# Fifteen residues of discussion: mutations in an antibody Fv against a rhodanese-like domain

The target is a rhodanese-like domain-containing protein from Ruminococcus.

Target sequence: MSELEMISAKMLDAYRKRNDTLLIDLRSAEEYFRYHIPGARHIDYEDTEALFGLPKNKEIILYCERGASSMARAKEMAKSGYNVKSMIGGIHAYRADASH

Starting design, an antibody Fv with VH and VL each numbered sequentially: VH: DVQLQESGPSLVKPSQTLSLTCSVTGDSILNGQWSWIRKFPGNRLEYMGYVYPDGGNIYNPSLKSRISITRDTSKNQYYLDLNSVTTEDTATYYCANQASEYWGQGTLVTVSA VL: DIVLTQSPATLSVTPGNSVSLSCRASQSVGRYLHWYQQKSHESPRLLIKYSRTRVSGIPSRFRGRGRGTRFRLSINSVETEDFGMYFCQQISVDPNTFGGGTKLEIK

In silico complex, binder last:
Amino acid sequence: MSELEMISAKMLDAYRKRNDTLLIDLRSAEEYFRYHIPGARHIDYEDTEALFGLPKNKEIILYCERGASSMARAKEMAKSGYNVKSMIGGIHAYRADASH
Amino acid sequence: DVQLQESGPSLVKPSQTLSLTCSVTGDSILNGQWSWIRKFPGNRLEYMGYVYPDGGNIYNPSLKSRISITRDTSKNQYYLDLNSVTTEDTATYYCANQASEYWGQGTLVTVSA
Amino acid sequence: DIVLTQSPATLSVTPGNSVSLSCRASQSVGRYLHWYQQKSHESPRLLIKYSRTRVSGIPSRFRGRGRGTRFRLSINSVETEDFGMYFCQQISVDPNTFGGGTKLEIK
Repeated sequence: MSELEMISAKMLDAYRKRNDTLLIDLRSAEEYFRYHIPGARHIDYEDTEALFGLPKNKEIILYCERGASSMARAKEMAKSGYNVKSMIGGIHAYRADASH
Repeated sequence: DVQLQESGPSLVKPSQTLSLTCSVTGDSILNGQWSWIRKFPGNRLEYMGYVYPDGGNIYNPSLKSRISITRDTSKNQYYLDLNSVTTEDTATYYCANQASEYWGQGTLVTVSA
Repeated sequence: DIVLTQSPATLSVTPGNSVSLSCRASQSVGRYLHWYQQKSHESPRLLIKYSRTRVSGIPSRFRGRGRGTRFRLSINSVETEDFGMYFCQQISVDPNTFGGGTKLEIK
């Protein structure tokens, strides 16, 4: 059974570059198209049909602005058998990293 | 308010490289993805590609071997280089953010011998 | 590439009448479709973002609708300043693509 895992913003770049990983931005479309983590795909937080339609054979990494929304959705998806991680501190922490 | 301004030559000879600069004011280019779009004679628009703040890019496959979009975060500028141009590359070139909400005024580039 | 087909290519209208412009996508783009107006020698002007959201400062006579593959831009009671080219753009899939445009002209 898949379990929820958390990852740090510092580690995200290594994970997002893997071929077996889907990076999902849960923020609004306006926020996503203004700026998003390279390689991220947009699925609105409220679009649970799209989220639960993602493949279970991929590692799914969710992020939002500060991490709370992505953790909530990741918990639900992990209970449903998804291999899912939530990024601690969201895109705010990612952008605060000096390397970004 | 975000403002974008294209600059560069208005005339380029065939086989040369077309090089343009977009100067961005009112926000840091670190806060977005930045694109180039061109409009051909006859009103056809083509999205050429965009660059991320970290230097990664997404290019239109129709241009893949000829295009380079780069940026200089210290100057708050990003750039278009289009190699091996022909007269078919004659167009008005625009800089814009990725979602095409903010546009520069455009610059006409003519490719002619 | 996602092909956007705009129709009609040209639409002649008397000011005061209402019109509807069509944009059809070759595959679903969800709501990730923008509408632009472009007058001669000007940059495109964003009218409607994300299928339905009118940009601040755009008159309420402009209204967008649609989702998936079929989209429309309505202009109620066309004014003389509305004549020009109208483009749709999809931003769902890279490369982003534009429609071929509809020319709105005075009858």

Everything below, structures and binding effects alike, is computed rather than measured, and only experiments could confirm it.

## Trial 1: VH Q33Y + VL Y32F

The working design here is the starting design. In CDR-H1, VH Gln33 rests on the target's Tyr35, and its side chain hydrogen-bonds to the backbone of His36. In CDR-L1, VL Tyr32 sits against the target's Phe33 and His42 and also hydrogen-bonds to His42. The first mutation swaps an amide for a larger aromatic phenol; the second removes only a hydroxyl.

Introduced into the working design, Q33Y + Y32F is predicted to produce a large loss in binding to the target. The model finds no reliable placement for either new side chain, so there are no new contacts to read. Losing polar groups that hydrogen-bond to the target may contribute, but this trial cannot divide the blame between the two mutations. The working design stays as it was.

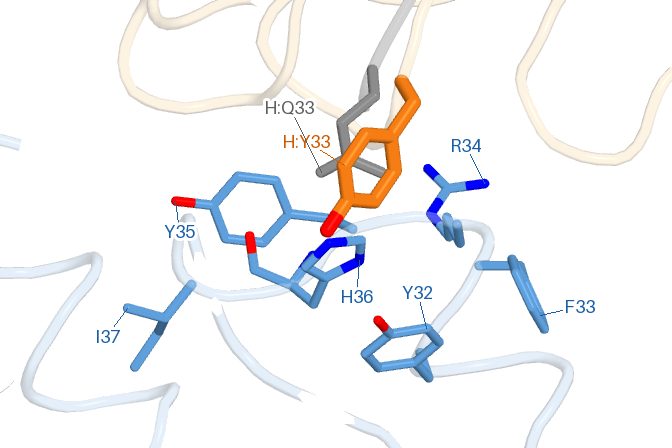
VH Q33Y, laid onto the earlier design's pose, with the old side chain in gray, the new one in orange and target residues Tyr32 to Ile37 in blue. These views use one predicted model apiece and draw its polar contacts as dashes; the text follows the consensus of the predictions, so the two can differ.

## Trial 2: VH L30I

VH Leu30, also in CDR-H1, makes only marginal contact with the target's Tyr35 and Arg95. Isoleucine has the same size and greasiness, with its branch moved closer to the backbone.

The binder bearing L30I is predicted to engage the target about as tightly as the working design does. The one new feature is a hydrogen bond from the backbone of VH Ile30 to the target's Arg95. It brings no visible benefit, and the similarity of the two side chains probably explains the small effect. The mutation is not carried forward.

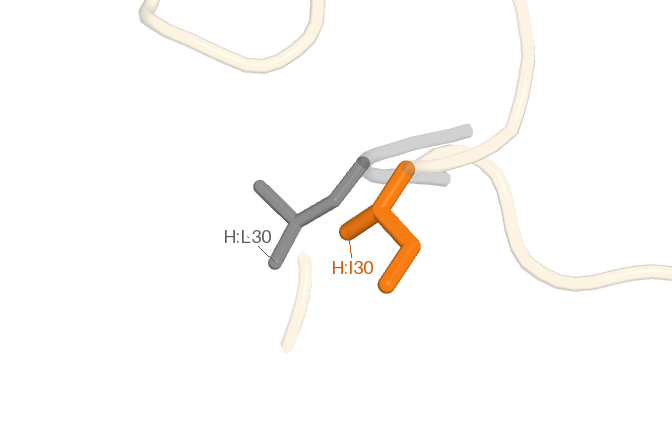
Close-up of VH L30I, where no target residue is close enough to be drawn.

## Trial 3: VH A99G

VH Ala99 is in CDR-H3, where its small side chain touches the target's Phe33, an aromatic residue on a helix. Glycine removes that methyl group and leaves no side chain at all.

Predicted binding affinity following A99G turns out much lower. The model no longer settles on a dependable arrangement here, so the contact with Phe33 cannot be confirmed. A likely reason is the lost nonpolar contact, perhaps made worse by the extra flexibility glycine gives a loop. The working design keeps Ala99.

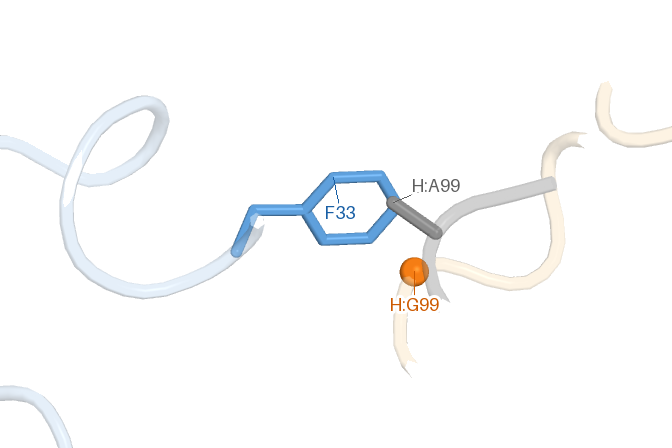
Close-up of VH A99G beside the target's Phe33.

## Trial 4: VH G32L

VH Gly32 lies in CDR-H1 and only grazes the target's Arg34 and Tyr35. Leucine puts a bulky, nonpolar side chain where there was none.

Introduced into the working design, G32L is computed to produce a large loss in binding to the target. No trustworthy position emerges for VH Leu32, so its contacts are unknown. The simplest inference is size: a residue this close to the target may have no room for a large side chain. Gly32 stays.

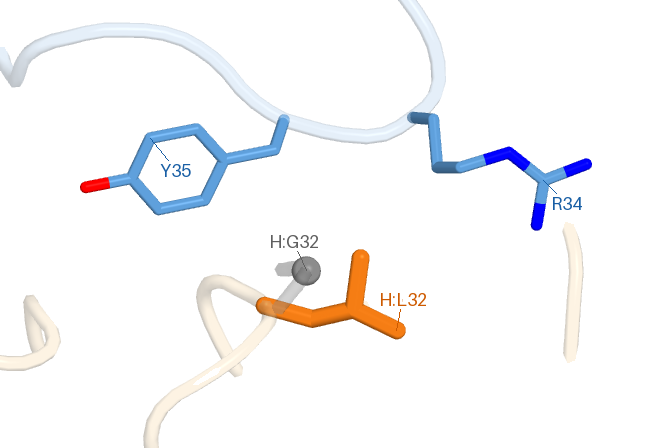
Close-up of VH G32L with the target's Arg34 and Tyr35.

## Trial 5: VL K49N

VL Lys49 is a framework residue, outside the CDRs, yet it reaches the target and forms a salt bridge with Glu30. Asparagine is shorter and polar, but carries no charge.

The binder bearing K49N is expected to engage the target less tightly than the working design does. The loss is plain, though not among the largest so far. The model gives no reliable placement for VL Asn49. The probable cause is the missing positive charge opposite the target's acidic Glu30. The working design is unchanged.

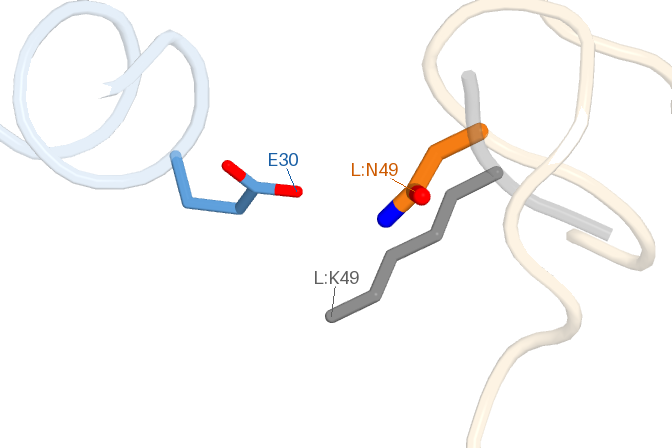
Close-up of VL K49N with the target's Glu30.

## Trial 6: VL Y32F

This is one of the two mutations from trial 1, now alone. VL Tyr32 contacts the target's Phe33 and His42 and hydrogen-bonds to His42. Phenylalanine keeps the aromatic ring but cannot make that hydrogen bond through its side chain.

Modelled binding affinity following Y32F turns out much lower. Again the new residue has no dependable placement. Since the ring is retained, the hydroxyl is the natural suspect: it appears to matter next to the polar His42. Y32F is therefore enough by itself to give a large predicted loss, which leaves the contribution of Q33Y in trial 1 unknown. Tyr32 remains.

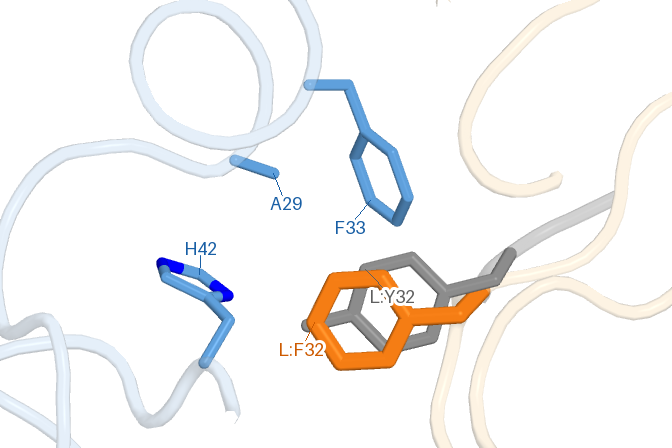
Close-up of VL Y32F with the target's Ala29, Phe33 and His42.

## Trial 7: VH G56E

VH Gly56 is in CDR-H2 and has no lasting contact with the target. Glutamate adds a long side chain with a negative charge.

Introduced into the working design, G56E is predicted to produce a clear gain in binding to the target. VH Glu56 now forms a salt bridge with the target's Arg16 and lies against Pro38. Opposite charges meeting at a previously unused position offer a straightforward explanation. G56E is carried forward, and the working design now has Glu56.

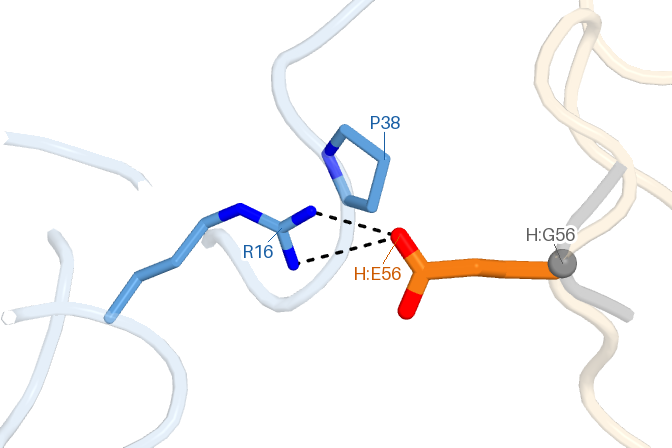
Close-up of VH G56E with the target's Arg16 and Pro38.

## Trial 8: VH L30I + VL V93P

L30I returns, this time in the Glu56 background and with a partner. VH Leu30 still makes only slight contact with the target's Tyr35 and Arg95. VL Val93, in CDR-L3, has no lasting contact with the target. Proline there would restrict the loop's backbone.

The binder bearing L30I + V93P is predicted to engage the target more tightly than the working design does, by a plain margin. VH Ile30 makes its backbone hydrogen bond to Arg95 again, while VL Pro93 still touches nothing steadily. Elsewhere, VL Tyr32 gains a hydrogen bond to the backbone of His42. L30I alone made little difference in the starting design, so V93P may matter, perhaps by steadying its loop, but the contacts do not establish this and the pair is never separated here. Both mutations are carried forward.

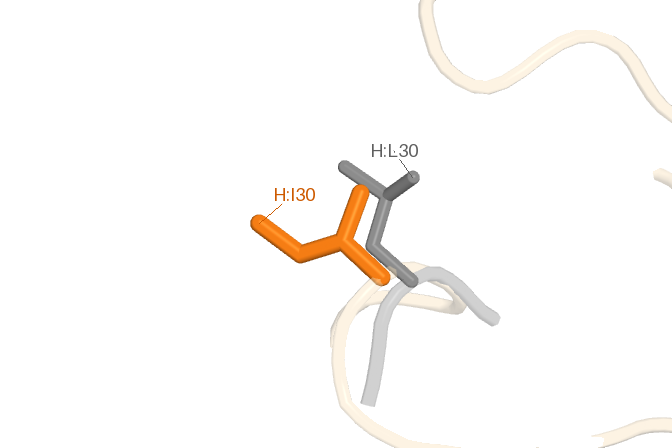
Close-up of VH L30I in the trial 8 design, where no target residue is close enough to be drawn.

## Trial 9: VH Y52F + VH E101P

VH Tyr52, in CDR-H2, sits against the target's His36 and Pro38 and hydrogen-bonds to His36. VH Glu101, in CDR-H3, lies near the target's Glu30, which has the same charge. The mutations remove a hydroxyl at one site and a negative charge at the other.

Predicted binding affinity following Y52F + E101P turns out lower. VH Phe52 keeps its contacts with His36 and Pro38 but not the hydrogen bond, and VH Pro101 has no steady contact. The salt bridge between VH Asp54 and the target's Arg16 also disappears. There are gains too: VH Asn31 and VH Gln33 form new hydrogen bonds with Arg34, and Gln33 forms one with His36. The lost polar and charged contacts may outweigh them, but the two mutations cannot be judged apart. Neither is kept.

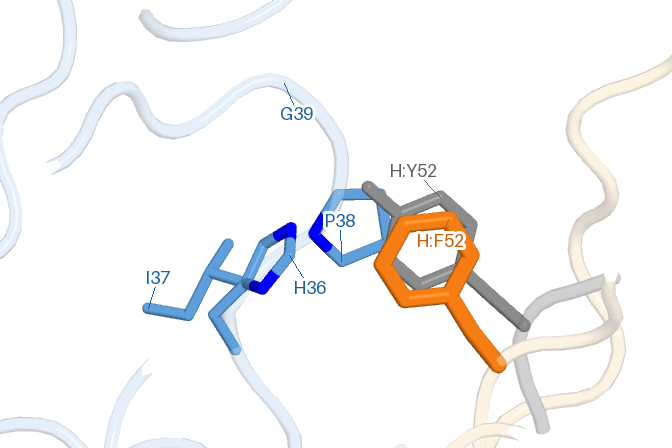
Close-up of VH Y52F with the target's His36, Ile37, Pro38 and Gly39.

## Trial 10: VL R31Y

VL Arg31 is in CDR-L1, next to the important Tyr32. It makes only passing contact with the target's Ala29, His42 and Asp44. Tyrosine trades its positive charge for an aromatic ring with a hydroxyl.

Introduced into the working design, R31Y is modelled to produce a clear gain in binding to the target. VL Tyr31 lies against Ala29 and Asp44 and hydrogen-bonds to Asp44. An arginine near an aspartate looks good on paper, but here it forms no salt bridge; tyrosine probably does better by combining nonpolar surface with a polar group. R31Y joins the working design.

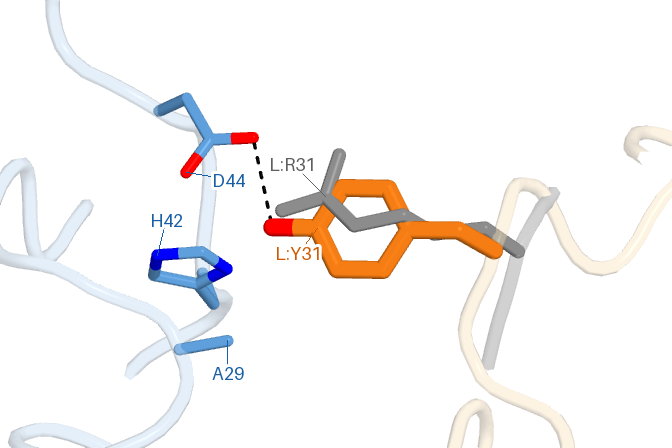
Close-up of VL R31Y with the target's Ala29, His42 and Asp44.

## Trial 11: VH Y52S

VH Tyr52 is tested again, now alone. It still rests on the target's His36 and Pro38 and hydrogen-bonds to His36. Serine keeps a hydroxyl but loses the ring and most of the reach.

The binder bearing Y52S is predicted to engage the target far less tightly than the working design does. VH Ser52 just grazes Pro38, and VH Gln33 loses its contact with Tyr35. The likely reason is size: a hydroxyl on so short a side chain replaces neither the aromatic surface nor the bond to His36. Tyr52 stays.

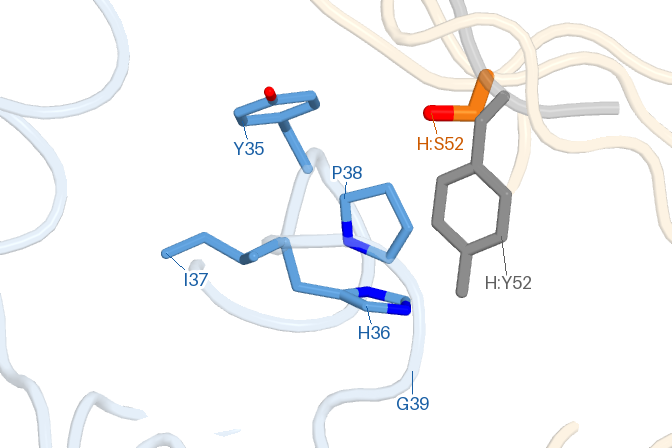
Close-up of VH Y52S with the target's Tyr35, His36, Ile37, Pro38 and Gly39.

## Trial 12: VH N31S + VH E56G

VH Asn31, in CDR-H1, hydrogen-bonds to the target's Arg95. VH Glu56 holds the salt bridge with Arg16 and the contact with Pro38 that arrived in trial 7. Serine is a shorter polar residue, and E56G restores the original glycine.

Computed binding affinity following N31S + E56G turns out lower. VH Ser31 has only weak contact with Arg34, Tyr35 and Arg95, and VH Gly56 has none that lasts. Losing the charge opposite Arg16 probably contributes, in keeping with trial 7, but the share due to N31S is unknown. The working design keeps both residues.

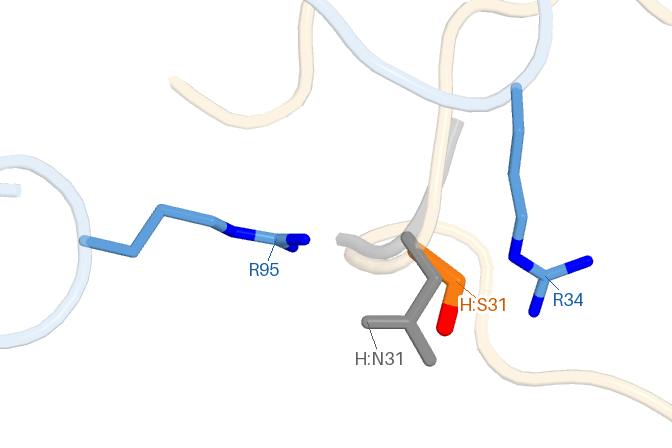
Close-up of VH N31S with the target's Arg34 and Arg95.

## Trial 13: VL Y32R

VL Tyr32 now contacts the target's Phe33 and His42 and hydrogen-bonds to both the side chain and the backbone of His42. Arginine is long and can hydrogen-bond, but it is positively charged and has no aromatic ring.

Introduced into the working design, Y32R is expected to produce a large loss in binding to the target. VL Arg32 finds no steady contact, and its neighbor VL Tyr31 loses its contacts with Ala29 and Asp44. A charged, nonaromatic side chain seems a poor substitute beside Phe33. With Y32F, this makes two different replacements that fail to match tyrosine in the predictions. Tyr32 is retained.

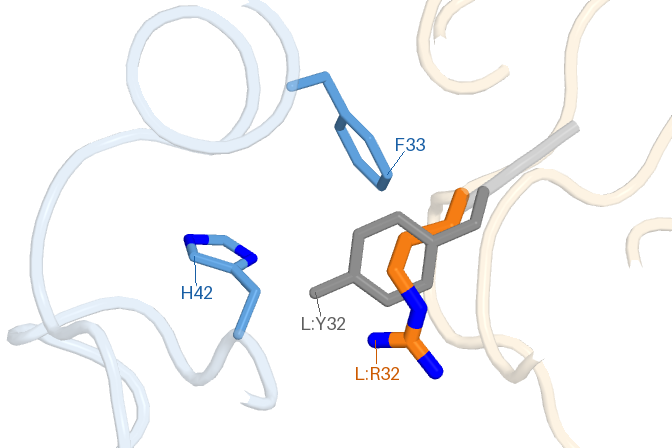
Close-up of VL Y32R with the target's Phe33 and His42.

## Trial 14: VL Y31L + VL Y50K

VL Tyr31 lies against the target's Ala29 and Asp44 and hydrogen-bonds to Asp44. VL Tyr50, in CDR-L2, covers Ala29, Glu30 and Phe33. Leucine is nonpolar and cannot hydrogen-bond through its side chain; lysine exchanges an aromatic ring for a flexible, positively charged chain.

The binder bearing Y31L + Y50K is predicted to engage the target far less tightly than the working design does. VL Leu31 has no lasting contact. VL Lys50 does form a salt bridge with Glu30, but that evidently does not make up for what is lost, probably the aromatic contacts above all. How the damage splits between the two positions is unresolved. Both tyrosines stay.

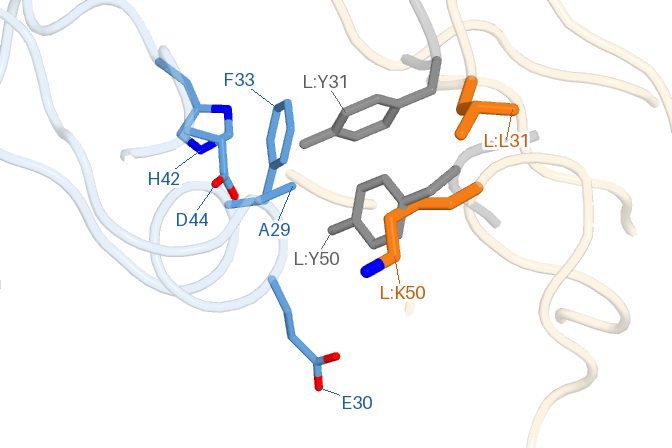
Close-up of VL Y31L and VL Y50K with the target's Ala29, Glu30, Phe33, His42 and Asp44.

## Trial 15: VH E56Q

VH Glu56 pairs with the target's Arg16 and touches Pro38. Glutamine has nearly the same size and shape but no charge, so this is a fairly clean test of the charge.

Predicted binding affinity following E56Q turns out lower. VH Gln56 keeps its contact with Pro38 but loses the salt bridge with Arg16. The negative charge, rather than reach alone, therefore seems to be what helps here. The working design keeps Glu56.

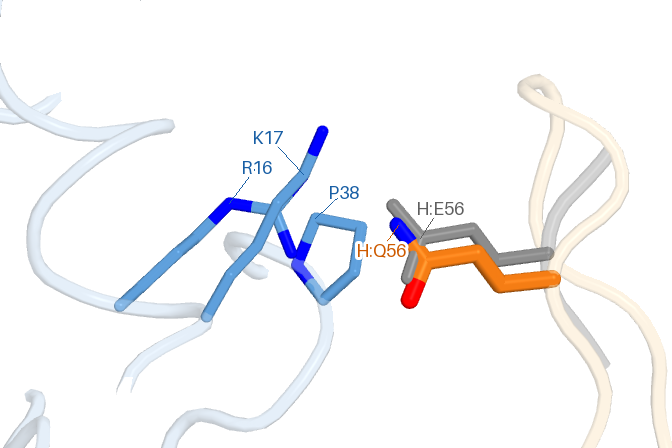
Close-up of VH E56Q with the target's Arg16, Lys17 and Pro38.

## The final design

The best design overall is the one reached in trial 10. It carries VH L30I + VH G56E + VL R31Y + VL V93P, and its predicted binding is far stronger than that of the starting design.

Final design, VH and VL: VH: DVQLQESGPSLVKPSQTLSLTCSVTGDSIINGQWSWIRKFPGNRLEYMGYVYPDGENIYNPSLKSRISITRDTSKNQYYLDLNSVTTEDTATYYCANQASEYWGQGTLVTVSA VL: DIVLTQSPATLSVTPGNSVSLSCRASQSVGYYLHWYQQKSHESPRLLIKYSRTRVSGIPSRFRGRGRGTRFRLSINSVETEDFGMYFCQQISPDPNTFGGGTKLEIK

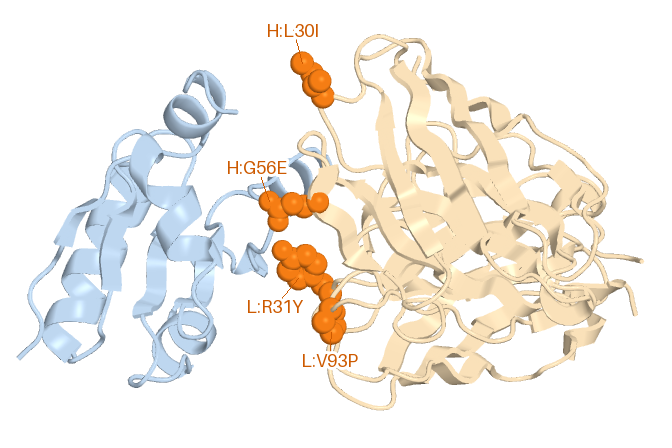
The whole final complex, with the target in pale blue, the binder in pale orange and the side chains that differ from the start as orange spheres.

## What this target wants from a binder

The predictions favor a binder that surrounds the target's Phe33 with well-fitted nonpolar and aromatic contacts, then meets the polar and charged residues around it with matching partners.

VL 32 is the clearest case. It favors tyrosine, with both ring and hydroxyl: phenylalanine and arginine each bring a large predicted loss alone. VH 52 also favors tyrosine. Serine is far worse alone, while phenylalanine is worse only in company with E101P, so the value of that hydroxyl is less certain. VL 31 favors tyrosine over arginine; leucine there is tested only alongside Y50K, which also leaves VL 50 unresolved.

For charge, VH 56 favors glutamate facing Arg16. Glycine and glutamine both look weaker, though the return to glycine comes with N31S. VL 49 favors lysine over asparagine in the starting design, but its salt bridge with Glu30 is not among the final model's contacts, so that lesson is more tentative. A new salt bridge is also no guarantee, as Y50K shows.

Close to the target, small residues have their place. VH 99 favors alanine over glycine, and VH 32 favors glycine over bulky leucine. VH 30 accepts leucine or isoleucine about equally in the starting design. The benefit of proline at VL 93 is plausible but never isolated, and VH 31, 33 and 101 are tested only in combinations.

What to avoid, then, is trimming the tyrosines that touch the target, neutralizing the charge opposite Arg16, or forcing bulk into the tight spot at VH 32.